# Substitutions in a nanobody against a heavy metal-binding domain-containing protein

The nanobody covered a largely helical surface of its target, a heavy metal-binding domain-containing protein from unclassified Deltaproteobacteria. Along this surface, a glycine and a leucine gave way to an arginine and then to a cluster of acidic side chains beside an isoleucine. All structures here were predicted, and the binding outcomes were computed from them rather than measured.

Target sequence: MITVHASDFANRKIVRTLGIVTHEHIFGVGLVQDLDLKRFNGGVSISWEEKVRGGRDLCIRSIEDEAIEMGGNGVIGVDVIYQVLSTHNDMVMWLVAARGTAVIIDERGF

Starting nanobody: QVQLVESGGGLVQAEGSLRLSCLVSGDTSDAVSMGWYRQAPGKQREFVARIRKSGRIAYADSVRGRFTISKDNSKKTLYLQMGSLQPEDTAVYYCRLLSYPIYWGQGTQVTVSS

This is the structural model for those sequences.
Amino acid sequence: MITVHASDFANRKIVRTLGIVTHEHIFGVGLVQDLDLKRFNGGVSISWEEKVRGGRDLCIRSIEDEAIEMGGNGVIGVDVIYQVLSTHNDMVMWLVAARGTAVIIDERGF
Amino acid sequence: QVQLVESGGGLVQAEGSLRLSCLVSGDTSDAVSMGWYRQAPGKQREFVARIRKSGRIAYADSVRGRFTISKDNSKKTLYLQMGSLQPEDTAVYYCRLLSYPIYWGQGTQVTVSS
Repeated sequence: MITVHASDFANRKIVRTLGIVTHEHIFGVGLVQDLDLKRFNGGVSISWEEKVRGGRDLCIRSIEDEAIEMGGNGVIGVDVIYQVLSTHNDMVMWLVAARGTAVIIDERGF
Repeated sequence: QVQLVESGGGLVQAEGSLRLSCLVSGDTSDAVSMGWYRQAPGKQREFVARIRKSGRIAYADSVRGRFTISKDNSKKTLYLQMGSLQPEDTAVYYCRLLSYPIYWGQGTQVTVSS
């Protein structure tokens, strides 16, 4: 599976365009439990970064899985959106969403 | 700390049936999906079937209509019912949990003789 932000691949041919693939992941980050401002020189928590990175990685793997289910071996035009949805008590609700276009590419390169 | 243990593989005649099981232990609250993959000798691991947390199911075209994926949440077990088995279904079958990180089982051998 080849996944790129670009709309095409270097040294590969797109044989067929299969359709749009998307995935959304919504999760909470605790302001007290997950925030560690004192370990960061610049005001950003490592634990928040790890949770947001985990959400991104799950979204990317999920759209790759959808592409495979459609008979594809690549995803082009990948975009990831990050959004805070709400703050409720001591929790921040995040959205991470990914989208792309599933394709069939020539596995032989040139 | 998730563990996946496959069972139910073996030798079966063509047109026969097998049921694979994947016992799941540990915390799966962050999982997106569970699925079955297979790897024949000299080939790359390929998708077979997936069930998402929502209950939505998908199959590879090569197994659609012959294989059925299901889960039993009370037993924490994922199943693959394989029917109308052919020699080309011969492979090591793997259970996968899509989470962060991804978890794989050790695999169970399925051999279909003509």

Residues are numbered sequentially along each chain, not by an antibody scheme. In the starting model, binder R50, R52 and R56 in CDR2 and R96 in CDR3 formed salt bridges with the target's acidic cluster of D65, E66 and E69. Binder F47 and A58 lay at the same end of the helix, while binder V32, L98, Y100 and I102 covered the stretch bearing target G54, L58 and R61. Each design made one substitution in the reference, meaning the best design up to that point, and was compared with it.

## R52→S

R52→S was predicted to disfavor complex formation. Binder R52 had formed a salt bridge from CDR2 to target E69, whereas the serine design could not be placed reliably on the target. Serine was perhaps too short to reach the glutamate. The starting sequence remained the reference.

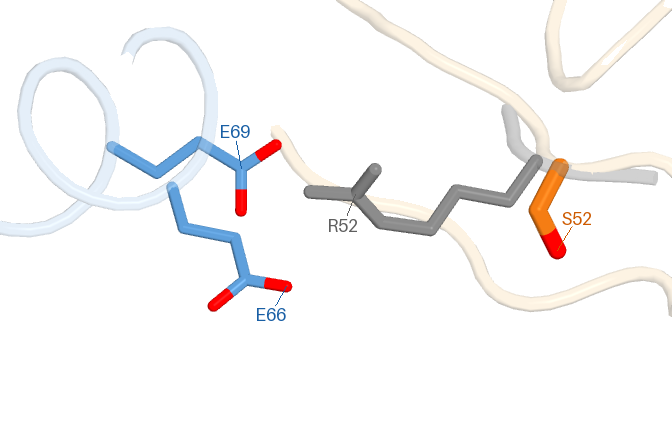
Binder R52→S near target E66 and E69, with the old side chain in gray, the new one in orange and target residues in blue. Only one of the repeated predictions is pictured each time, with dashes for its possible hydrogen bonds; the text goes by what most predictions agree on, which may be fewer bonds.

## R50→K

In the prediction, R50→K seemed to hurt binding severely, and it was not kept. Binder R50 had rested against target D65 and E69, formed salt bridges with both and hydrogen-bonded to the D65 backbone. No dependable binding mode emerged with lysine. Since the charge was conserved, the loss suggested a role for arginine's broad guanidinium group, which can engage several acceptors at once.

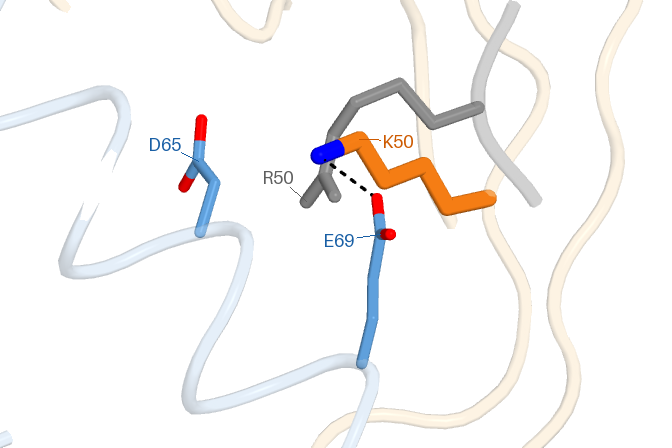
Binder R50→K beside target D65 and E69.

## L98→Y

The modelled L98→Y mutant looked like a large step backward. Binder L98, in CDR3, had lain against target L58 and R61, but the tyrosine design had no well-defined position on the target. The aromatic ring may have been too bulky to fit against the helix. The reference retained leucine.

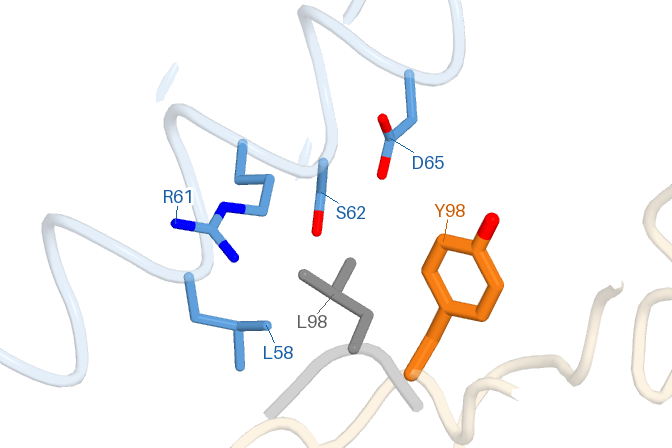
Binder L98→Y with target L58, R61, S62 and D65.

## A58→H

By computation, A58→H likely disfavored complex formation, and alanine stayed. Both side chains at this CDR2 position leaned on target E69, so the contacts alone did not explain the decline. One possibility was that an imidazole ring crowded a glutamate also used by the binder's arginines.

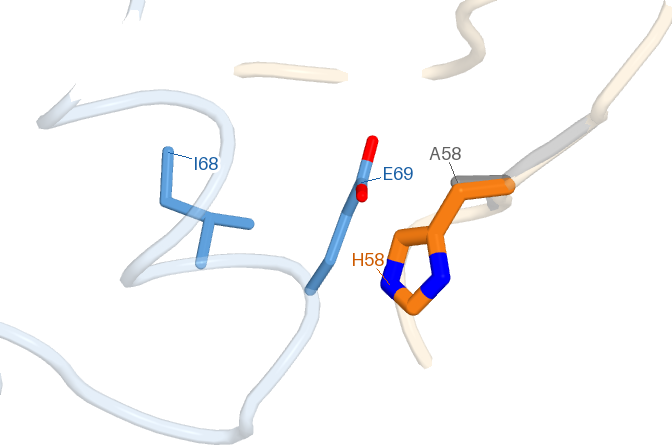
Binder A58→H near target I68 and E69, with the old binder superimposed on the new pose.

## I102→T

I102→T seemed to help predicted binding, and this design became the reference. Binder I102, in CDR3, had pressed against target R61, whereas the smaller threonine only grazed it. A more polar neighbor might have suited the charged arginine, but the reduced contact offered no clear account of the gain.

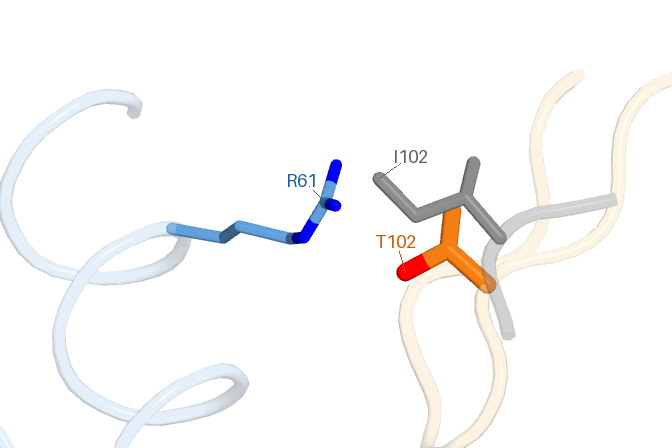
Binder I102→T beside target R61.

## A58→H in the T102 background

On the new reference, the A58→H model looked like a step backward and was set aside. Histidine kept alanine's contact with target E69, but the salt bridge between binder R56 and target E66 disappeared. Two unfavorable results suggested that added bulk here disturbed the way CDR2 met the acidic cluster.

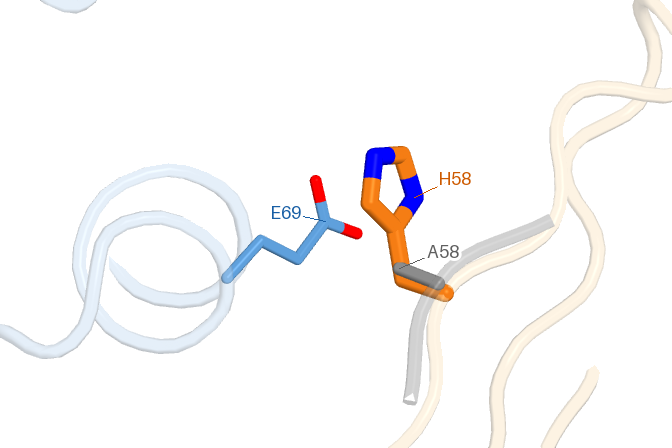
Binder A58→H beside target E69.

## R50→V

R50→V was expected to disfavor complex formation strongly, so arginine was retained. In the reference, binder R50 lay against target D65 and paired with both D65 and E69. The valine design yielded no trustworthy arrangement of the two chains, plausibly because a short, nonpolar side chain could replace neither salt bridge.

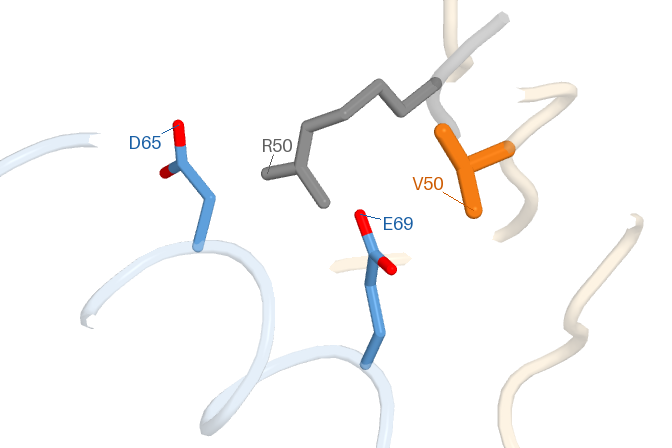
Binder R50→V with target D65 and E69.

## L98→N

L98→N appeared to help binding in the model and was carried forward with T102. In the reference, binder L98 had rested on target L58, R61 and S62. Asparagine instead hydrogen-bonded to target R61, S62 and D65, and binder S99 gained a backbone hydrogen bond to target R61. Binder R96 also came close to that arginine, a potentially repulsive pairing. The net gain suggested that an amide of about leucine's size better matched this polar part of the helix.

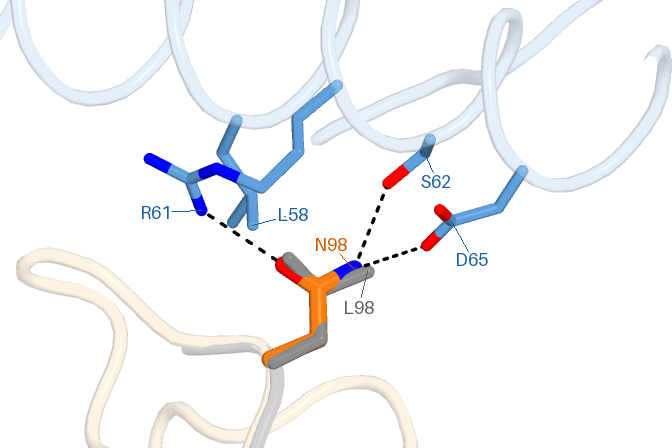
Binder L98→N among target L58, R61, S62 and D65.

## Y100→N

The Y100→N mutant looked like a wash in the prediction, leaving the reference unchanged. Tyrosine and asparagine at this CDR3 position both sat against target G54. Glycine leaves the helix backbone exposed, and covering it apparently did not require an aromatic ring.

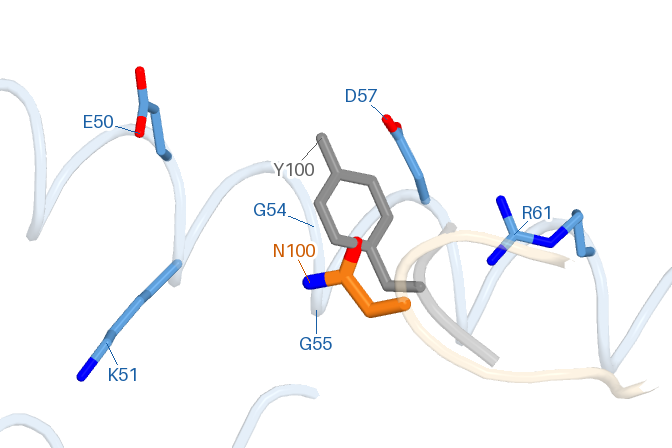
Binder Y100→N near target E50, K51, G54, G55, D57 and R61.

## R50→Q

R50→Q was computed to disfavor complex formation heavily and was discarded. Binder R50 had again bridged target D65 and E69, while the glutamine design could not be positioned with any certainty. Glutamine can donate hydrogen bonds but is neutral and shorter than arginine, which suggested that polarity alone was insufficient between the two carboxylates.

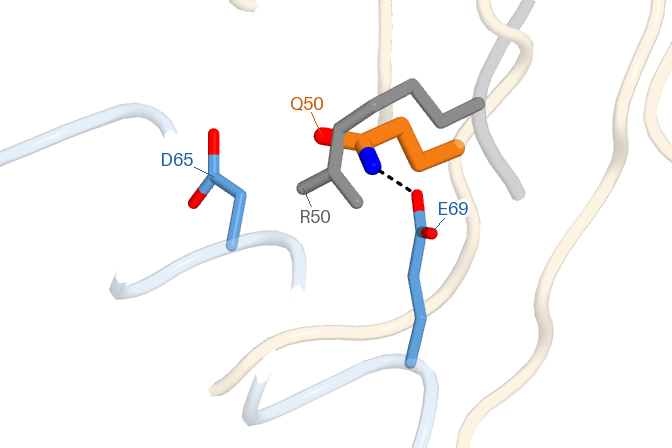
Binder R50→Q beside target D65 and E69.

## T102→L

T102→L seemed to help modelled binding and joined N98 in the reference. By this stage, binder T102 formed a hydrogen bond with target R61, which leucine exchanged for nonpolar contact. Arginine's methylene chain and flat face can both support such packing. Hydrophobicity alone was an inadequate explanation, however, since threonine had earlier outperformed isoleucine. Leucine's different branching, or the intervening arrival of binder N98, may have mattered.

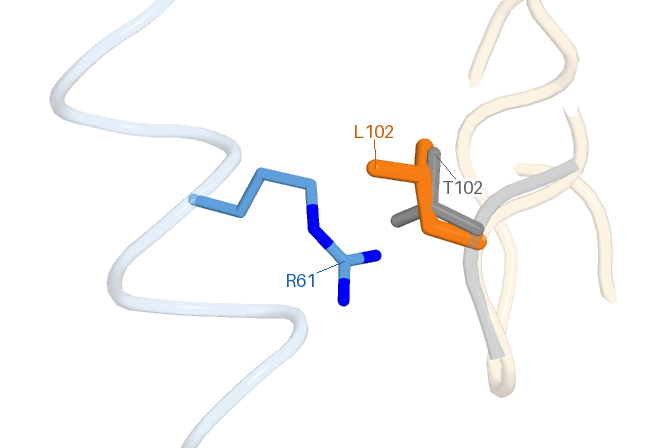
Binder T102→L beside target R61.

## Y100→H

As predicted, the Y100→H complex looked neither better nor worse than the reference, and tyrosine stayed. Histidine preserved the contact with target G54, although binder R50 no longer packed against target E69. Together with the asparagine result, this suggested that binder position 100 was fairly permissive.

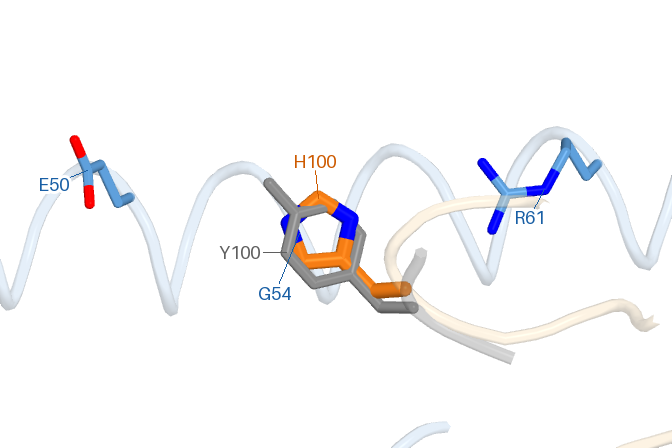
Binder Y100→H near target E50, G54 and R61.

## L102→Y

According to the model, L102→Y likely disfavored complex formation by a wide margin. Tyrosine lay against target R61, as leucine had, while binder R50 lost its packing against target E69. That same loss had accompanied the neutral Y100→H substitution, so the contacts did not account for so large a decline. The ring may have been too large for the site, and leucine was retained.

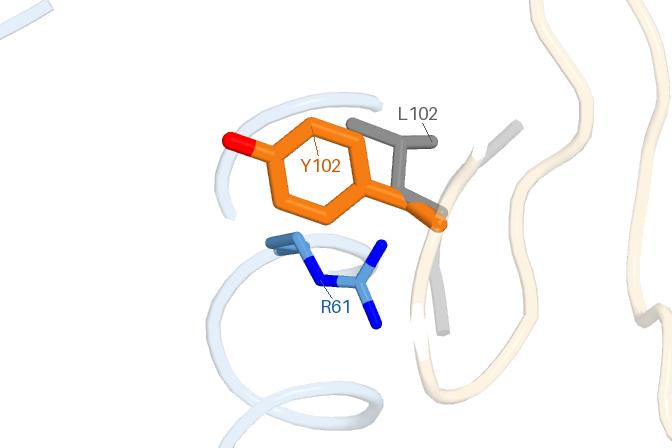
Binder L102→Y beside target R61.

## R50→K in the N98 and L102 background

R50→K seemed to hurt computed binding, though less severely than in the starting design, and was not adopted. Binder R50 had packed against and formed salt bridges with target D65 and E69. Lysine paired with target E66 and E69 instead, and binder Y100 gained a contact with target D57. Lysine could thus engage the acidic cluster, but apparently could not replace arginine's packing and its link to target D65.

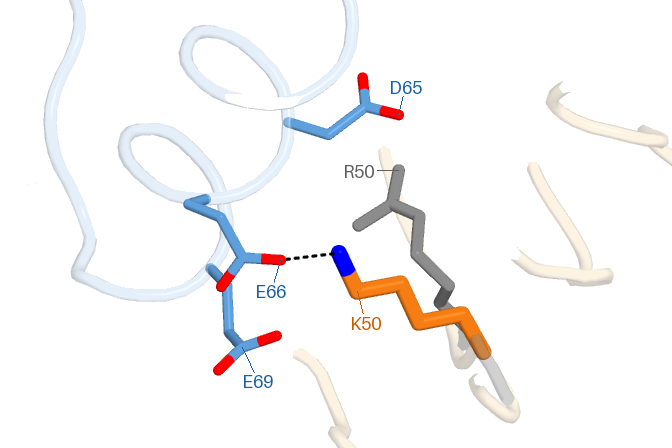
Binder R50→K with target D65, E66 and E69.

## N98→L

The N98→L reversion looked like a step backward in the prediction, so asparagine remained. Leucine restored packing against target L58, R61 and S62 but gave up the hydrogen bonds to R61 and S62. The backbone hydrogen bond between binder S99 and target R61 was also lost, as was the contact of binder V32 with target H23, while binder Y100 picked up target D57. This supported the inference that hydrogen bonding served position 98 better than nonpolar contact.

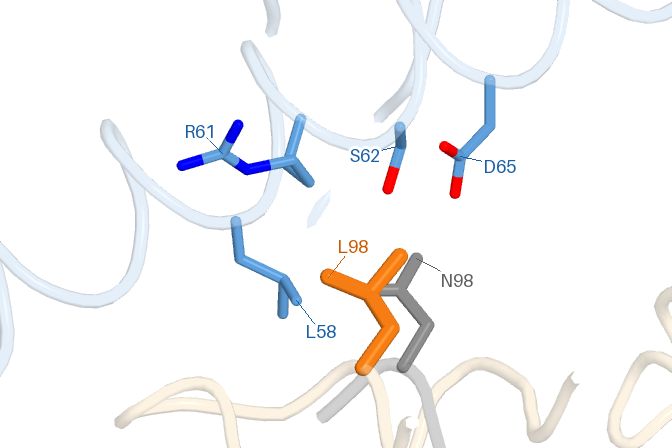
Binder N98→L among target L58, R61, S62 and D65.

## A58→G

A58→G was predicted to leave complex formation essentially unaffected, and the reference kept alanine. Glycine retained little of alanine's contact with target E69, and binder R56 lost its salt bridge to that residue. Meanwhile, binder R50 gained a hydrogen bond to the backbone of target D65, and binder Y100 met target D57. These changes may have offset one another.

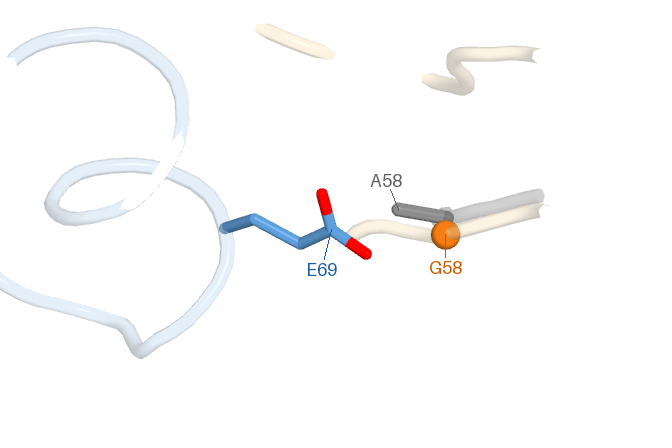
Binder A58→G beside target E69.

## S33→T

S33→T appeared to hurt binding in the calculation and was not carried forward. Both serine and threonine at this CDR1 position made only glancing contact with target D65, leaving the result unexplained by the contacts. There may have been little room for the extra methyl group.

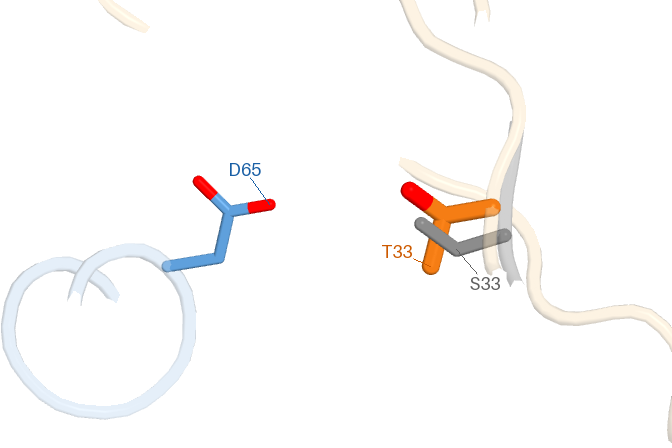
Binder S33→T near target D65.

## R52→Y

The modelled R52→Y mutant looked about even with the reference and did not replace it. Binder R52 had formed salt bridges with target E66 and E69, whereas tyrosine rested on E69 and hydrogen-bonded to it. Binder R56 lost its bridge to target E66, binder R50 gained a hydrogen bond to the backbone of target D65, and binder Y100 gained contact with target D57. Set beside the serine result from an earlier background, this suggested that reaching target E69 mattered more here than carrying a charge.

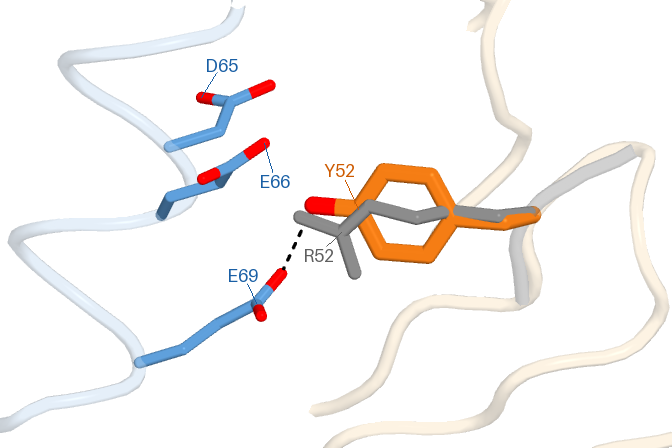
Binder R52→Y with target D65, E66 and E69.

## The design carrying L98→N and I102→L

The best design overall differed from the start by L98→N and I102→L, the latter reached by way of threonine. Its predicted binding was far better than that of the starting nanobody, although the interface was modelled with only moderate confidence.

Final nanobody: QVQLVESGGGLVQAEGSLRLSCLVSGDTSDAVSMGWYRQAPGKQREFVARIRKSGRIAYADSVRGRFTISKDNSKKTLYLQMGSLQPEDTAVYYCRLNSYPLYWGQGTQVTVSS

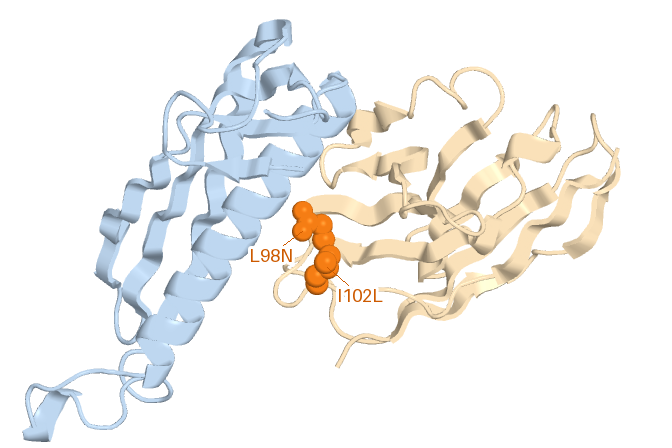
The whole final complex, with the target in pale blue, the binder in pale orange and the side chains that differ from the start as orange spheres.

At the target's acidic cluster, the predictions favored arginine at binder position 50, bridging target D65 and E69. Lysine, glutamine and valine all fell short. Binder position 52 accepted arginine or tyrosine, both long enough to reach target E69, but fared worse with serine. Binder R56 and R96 supplied further salt bridges, while binder F47 covered target I68 and E69 and binder V32 covered target H23 and L58, although none of these four was varied.

Around target R61 and S62, the predictions favored a compact, hydrogen-bonding asparagine at binder position 98 together with an aliphatic leucine at 102. They tolerated tyrosine, histidine or asparagine at binder position 100, and preferred small residues at two others: alanine or glycine at 58 and serine at 33. The bulkier replacements they disfavored were histidine at 58, threonine at 33 and, most strongly, tyrosine at either 98 or 102.